# A minibinder against a dinitrogenase cofactor biosynthesis domain

The surface covered by this binder consisted mainly of two neighbouring stretches of the target. One was a loop of small residues, with its backbone available for hydrogen bonds. The other ran through a pair of leucines and a proline into the positively charged start of a helix. The target was a dinitrogenase iron-molybdenum cofactor biosynthesis domain-containing protein from Spirochaetota, and the binder had 92 residues.

Target sequence: MRIAVIAASEKRSERLTRCAQALSRQFSVEGHVSDFFTTTDSRFSTYDYLVVCSEPSGAGSAMGKKLGVQLSQGGNLVGKRSMAILVKSGLLPRKALANMMKILEKEGMVVTMAELVANEAESAAAAREAPLIRG

Starting binder: DLLAVKVLSDILGPEGAKDLLDEEDIDITVTRKGLILYIRVTGLDEEEDRKYFIKKFVEQVNAKPKYRAIGVEEDIENGEPVIRIEVLILNQ

Every structure and every effect on binding here was a computational judgement of a modelled interface, with nothing measured. Each mutant was made from the running best and compared with it, and replacements always refer to the binder.

## The rim around the target's leucines

The first mutant was D19Y+D49Y+F53W. D19 had hydrogen-bonded to the backbone of the target's A59, D49 had formed a salt bridge with its R94, and F53 had rested on its L91. The mutant was classed as reducing predicted affinity. The binder sat differently, with Y19 against the target's L92 and K95, Y49 beside K88, S89 and G90, and W53 still on L91. The new packing apparently did not repay the lost polar contacts.

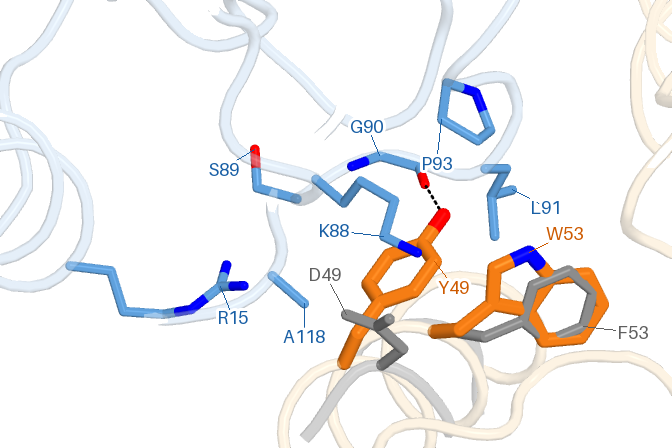
D49Y and F53W near the target's K88 to L91, with the old binder laid onto the new pose, old side chains gray, new ones orange and target residues blue. In every panel, a dashed line is a polar contact in that particular model; the discussion ignores those that don't recur across predictions.

In D19V+E48K+K56R, D19 had again been bonded to the target's A59, while E48 had paired with R94 and K56 had grazed G90 and L91. The computed verdict was strongly detrimental. No reliable pose emerged. Valine cannot make the aspartate's hydrogen bond and lysine might repel R94, but the effects could not be separated.

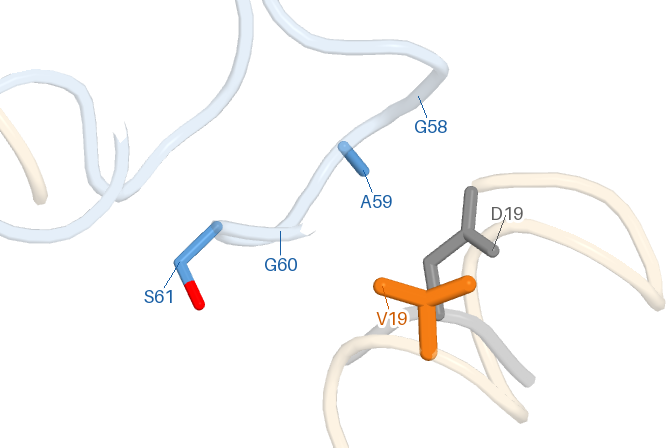
D19V beside the target's G58 to S61.

G16E changed a glycine in helix 2 that had only brushed the target's A59. The predicted grip loosened. E16 lay against the target's G58 and A59 and bonded to the A59 backbone, but the binder's I26 lost hold of L92. Making room for a side chain may have disturbed packing elsewhere.

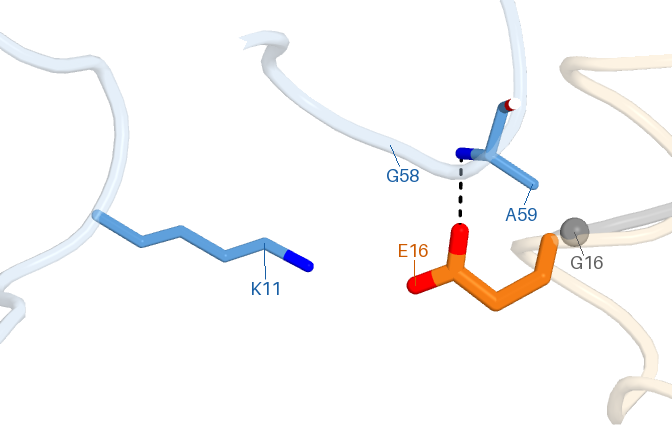
G16E with the target's K11, G58 and A59.

L12G+E48R+F53Q replaced L12 and F53, both in contact with the target's L91, and E48, the partner of its R94. The result was a large loss of predicted affinity. The complex could not be modelled with confidence, plausibly because L91 lost hydrophobic cover while one arginine was set against another.

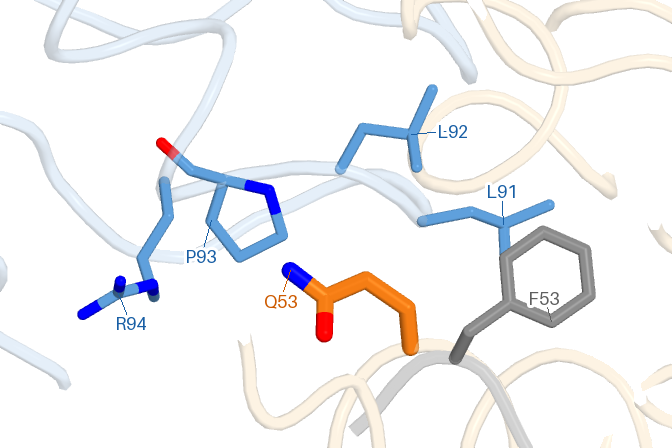
F53Q near the target's L91 to R94, with the mutant laid onto the earlier pose.

Next came L20Y+E23D+L44I. L20 had touched the target's L91 and L44 its L92, while E23 had hydrogen-bonded to S61, leaned on L92 and paired with K95. This mutant was classed as sharply weakening predicted binding. It had no dependable pose. Aspartate may have been too short, or tyrosine too bulky.

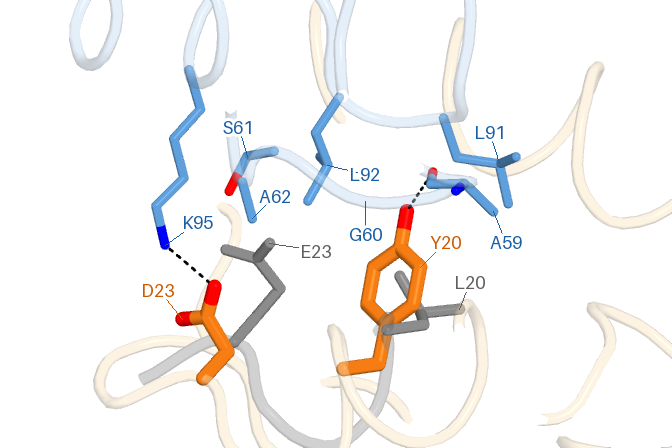
E23D and L20Y near the target's A59 to A62, L91, L92 and K95.

## The outskirts and the serine-bearing loop

D1S+Q60L+K64R changed residues that had made no lasting contact with the target. The computed verdict was beneficial, and all three replacements entered the running best. The binder's new L60, on helix 3, just reached the target's L91, while S1 and R64 stayed clear. It may have extended the hydrophobic patch, though so faint a contact explained little and no replacement was tested alone.

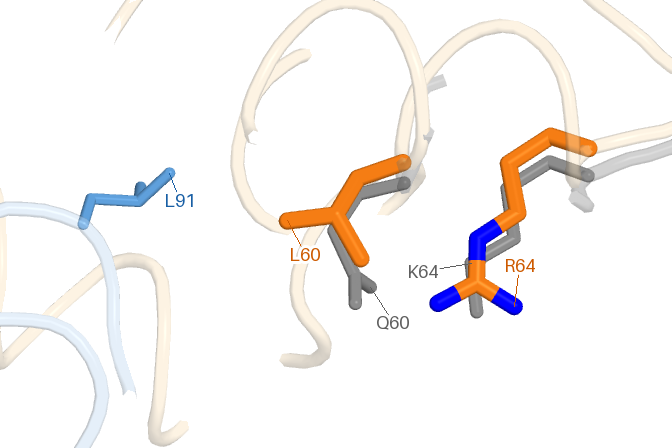
Q60L and K64R with the target's L91.

In G16D+L20A+I26L, G16 had skimmed the target's A59, L20 had covered L91 and I26 had covered L92. The modelled grip became much looser. D16 bonded to the A59 backbone, but A20 lost contact and L26 hardly reached L92. The binder's F53 also left L92, and its D25 parted from K95. As with G16E, an added hydrogen bond did not seem to offset poorer leucine packing.

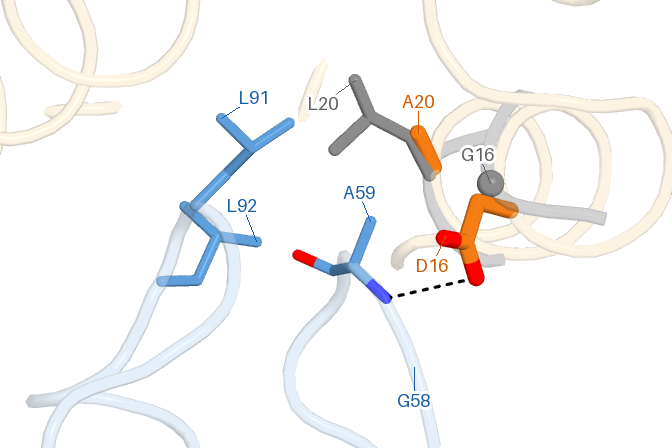
G16D and L20A with the target's G58, A59, L91 and L92.

E23R reversed the charge of a loop residue that had touched the target's L92 and bonded to both the backbone and the side chain of its S61. Predicted affinity fell. R23 kept the backbone bond, lost the other along with the L92 contact, and lay close to the target's positive K95. Poorer hydrogen bonding and repulsion probably outweighed new packing elsewhere.

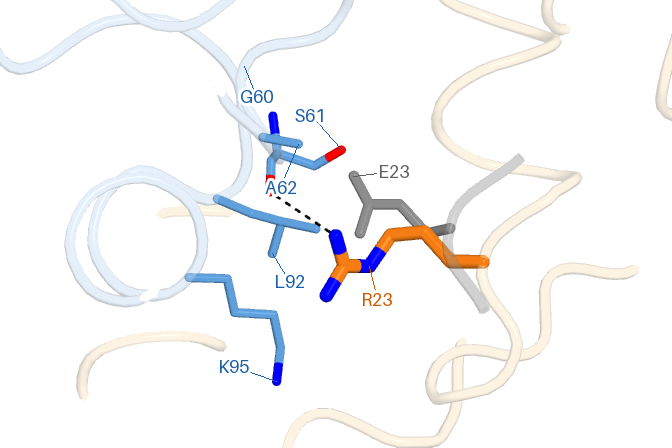
E23R among the target's G60 to A62, L92 and K95.

D19K+E23V+Y52E replaced the residues bonded to the target's A59 and S61, along with Y52, which had lain over L91 and P93. The prediction classed it as affinity-reducing. The pose shifted, and neither K19 nor V23 held the target. E52 stayed on P93 and paired with K88, but salt bridges to R94 and K95 disappeared. The new pairing was evidently a poor exchange.

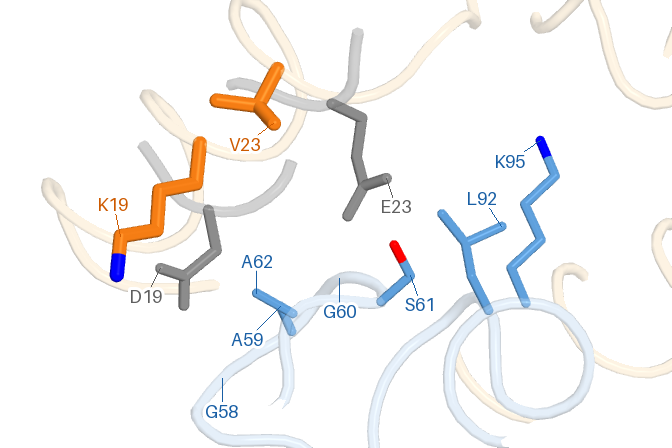
E23V and D19K near the target's G58 to A62, L92 and K95.

## Helix 3 and its neighbours

F53H changed only the phenylalanine that had spanned the target's L91 and L92. It was judged severely detrimental to predicted binding. No trustworthy pose remained. Histidine keeps a flat ring but is smaller and more polar, which suggested that this site depended on a well-fitting hydrophobic side chain.

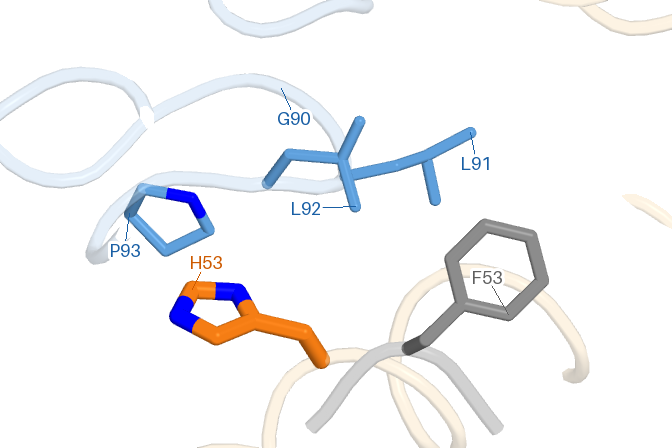
F53H by the target's G90 to P93, with the mutant laid onto the earlier pose.

K56Q removed a charge from a residue that had only skirted the target's G90 and L91. The predicted grip neither tightened nor loosened, and the running best stayed as it was. Q56 made the same light contact, although the binder's L44 came away from L92. The lysine's charge apparently mattered little.

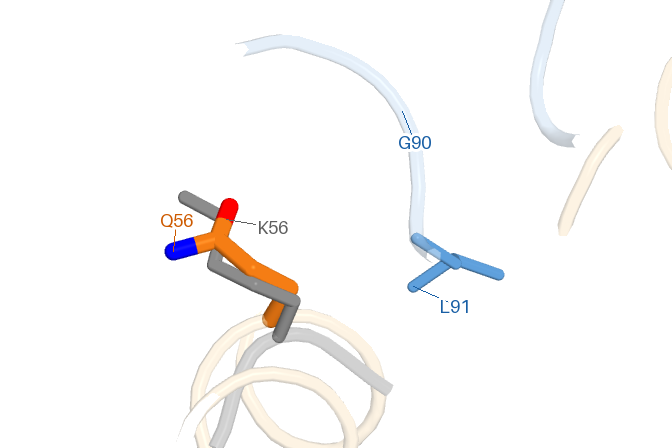
K56Q beside the target's G90 and L91.

In E23L+E46Q+K56L, E23 had held the target's S61 and L92, E46 had brushed R94, and K56 had brushed G90 and L91. Predicted affinity dropped steeply. The pose became uncertain. Leucine's inability to make the glutamate's hydrogen bonds was a plausible cause, though the other replacements may have contributed.

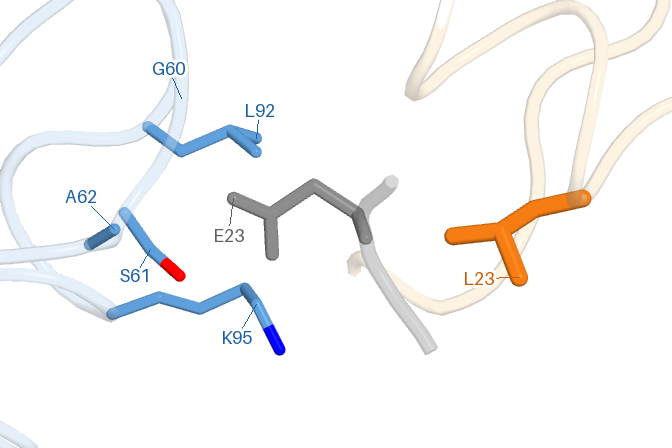
E23L near the target's G60 to A62, L92 and K95, with the mutant laid onto the earlier pose.

F57M replaced another ring that had rested on the target's L91. It was classed as neutral for predicted affinity and was not kept. M57 still met L91, and the binder's L60 settled against it too. A flexible hydrophobic side chain seemed to serve as well as an aromatic one here.

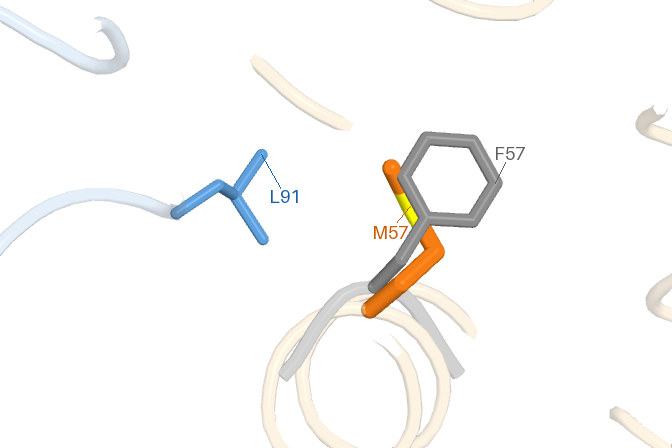
F57M against the target's L91.

D49E lengthened the acid that had paired with the target's R94. The computed verdict was inconsequential, so aspartate stayed. E49 still touched R94 but formed its salt bridge with K95, which the binder's D25 released. Packing gains and losses elsewhere may have cancelled, leaving essentially a swap of charged partners.

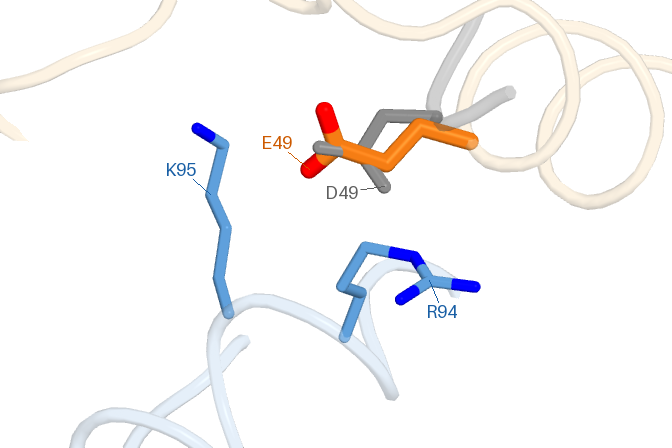
D49E with the target's R94 and K95.

K6R+K55D+K56Q changed K6 and K55, neither in steady contact, and K56, at the fringe of the target's G90 and L91. The predicted grip tightened, and this became the running best. R6 and D55 stayed clear and Q56 remained marginal, but the binder's Y52 gained a hydrogen bond to the G90 backbone, while E48 lost its packing against R94. Less positive charge may have suited this basic surface. Since K56Q alone had been neutral, the gain presumably needed at least one of its companions.

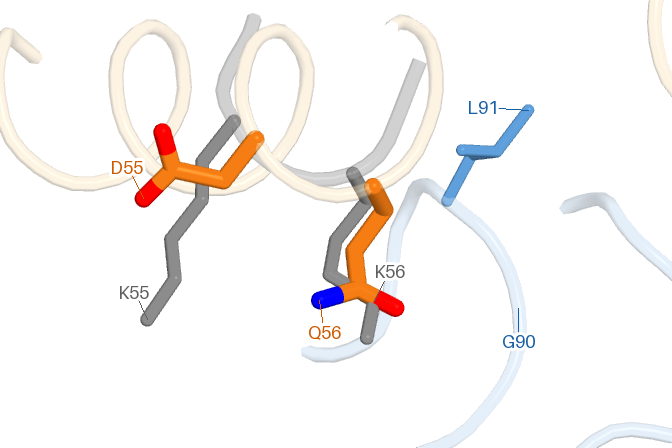
K56Q and K55D near the target's G90 and L91.

## The binder's loops and polar edge

In D19R+E23H+Q56R, D19 had bonded to the target's A59, E23 had bonded to S61, and Q56 had grazed G90 and L91. The model predicted a major loss of affinity. It found no convincing pose, perhaps because both acids facing the target's loop were removed while positive charge was added.

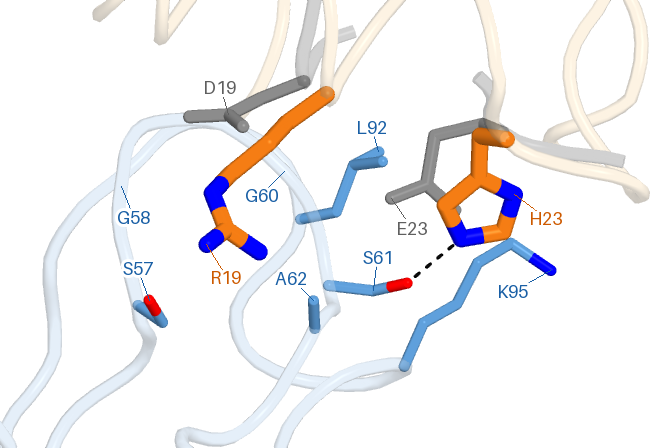
E23H and D19R near the target's S57, G58, G60 to A62, L92 and K95.

L35D changed a loop leucine with no steady target contact. It was classed as enhancing predicted affinity and joined the running best. D35 made no contact either, so the interface did not explain the gain. Aspartate may have suited the loop better, or improved the overall charge.

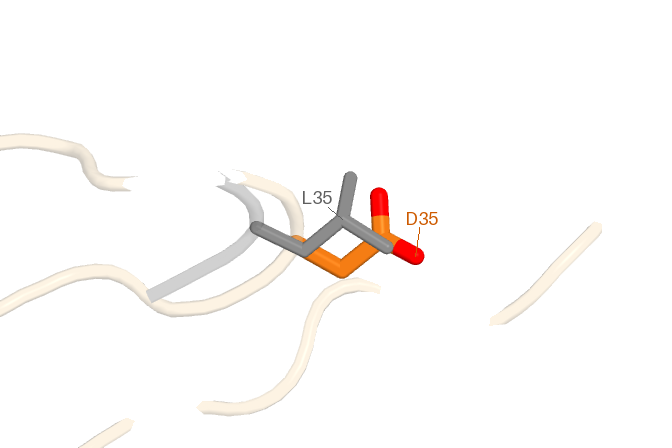
L35D, with no target residue near enough to be drawn.

In L20V+E23N+D49W, L20 had touched the target's L91, E23 had engaged G60, S61 and L92, and D49 had paired with R94. The computed verdict was detrimental. In a shifted pose, V20 met both leucines and W49 spread across the target's K88, P93, R94 and L116. However, N23 kept only L92, and the binder's Y52 left L91. Broader packing apparently could not replace the original polar contacts and fit.

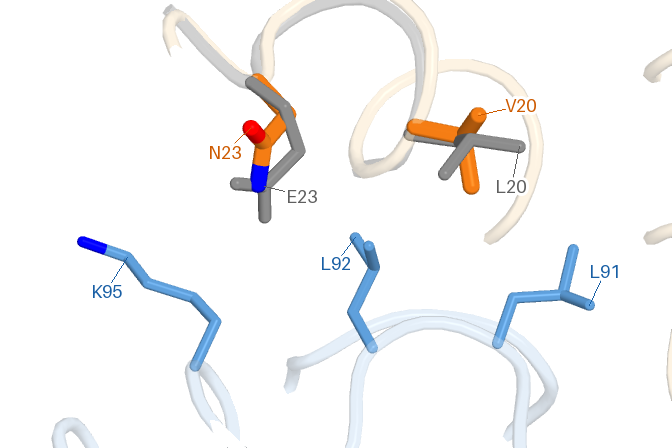
E23N and L20V by the target's L91, L92 and K95, with the old binder laid onto the new pose.

E23Y+Y52Q+F53I replaced E23 at the target's S61, Y52 over G90, L91 and P93, and F53 across both leucines. The modelled grip slackened. Y23 bonded extensively to the target's loop and to N99, Q52 kept the G90 bond, and I53 touched both leucines. Yet the binder's positions 20, 52 and 57 all lost L91, which probably cost more than the new bonds supplied.

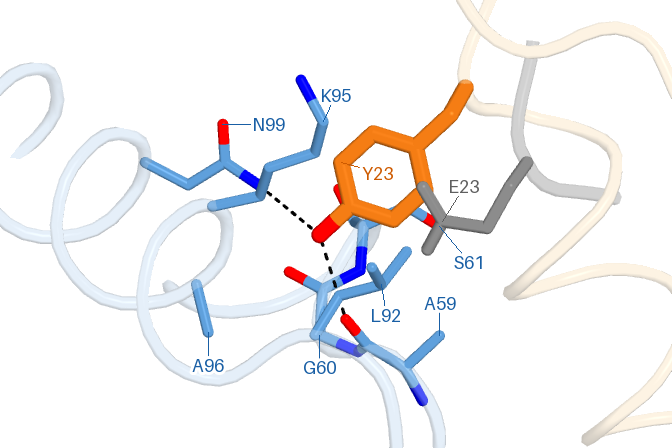
E23Y among the target's A59 to S61, L92, K95, A96 and N99.

## What this surface asks of a binder

The best design overall carried D1S+K6R+L35D+K55D+K56Q+Q60L+K64R. It had a confidently modelled interface and was predicted to bind far better than the start, although all its replacements lay outside the main contacts.

Final binder: SLLAVRVLSDILGPEGAKDLLDEEDIDITVTRKGDILYIRVTGLDEEEDRKYFIDQFVELVNARPKYRAIGVEEDIENGEPVIRIEVLILNQ

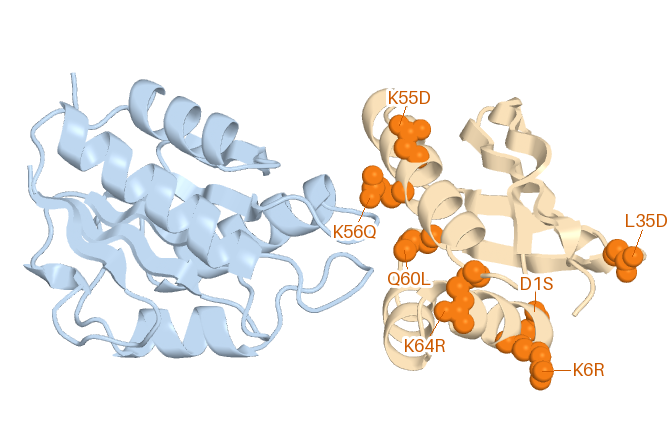
The final complex, with the target pale blue, the binder pale orange and the side chains that differ from the start as orange spheres.

The predictions favored hydrophobic cover for the target's L91 and L92, supplied by the binder's L12, L20, I26, Y52, F53 and F57. Phenylalanine was preferred at 53, whereas methionine also served at 57. Tyrosine at 52 combined packing on the target's L91 and P93 with a hydrogen bond to G90.

Around that core, they favored acids: D19 for the target's A59 backbone, E23 for S61, and aspartate or glutamate at 49 for R94 or K95. Every mutant that altered 19 or 23 fared worse, although only E23R isolated such a change. Glycine was preferred to an acid at 16.

The predictions argued against putting positive charge opposite the target's R94 and K95, making position 53 polar, or trading leucine packing for extra hydrogen bonds. They favored preserving the core and adjusting its surroundings.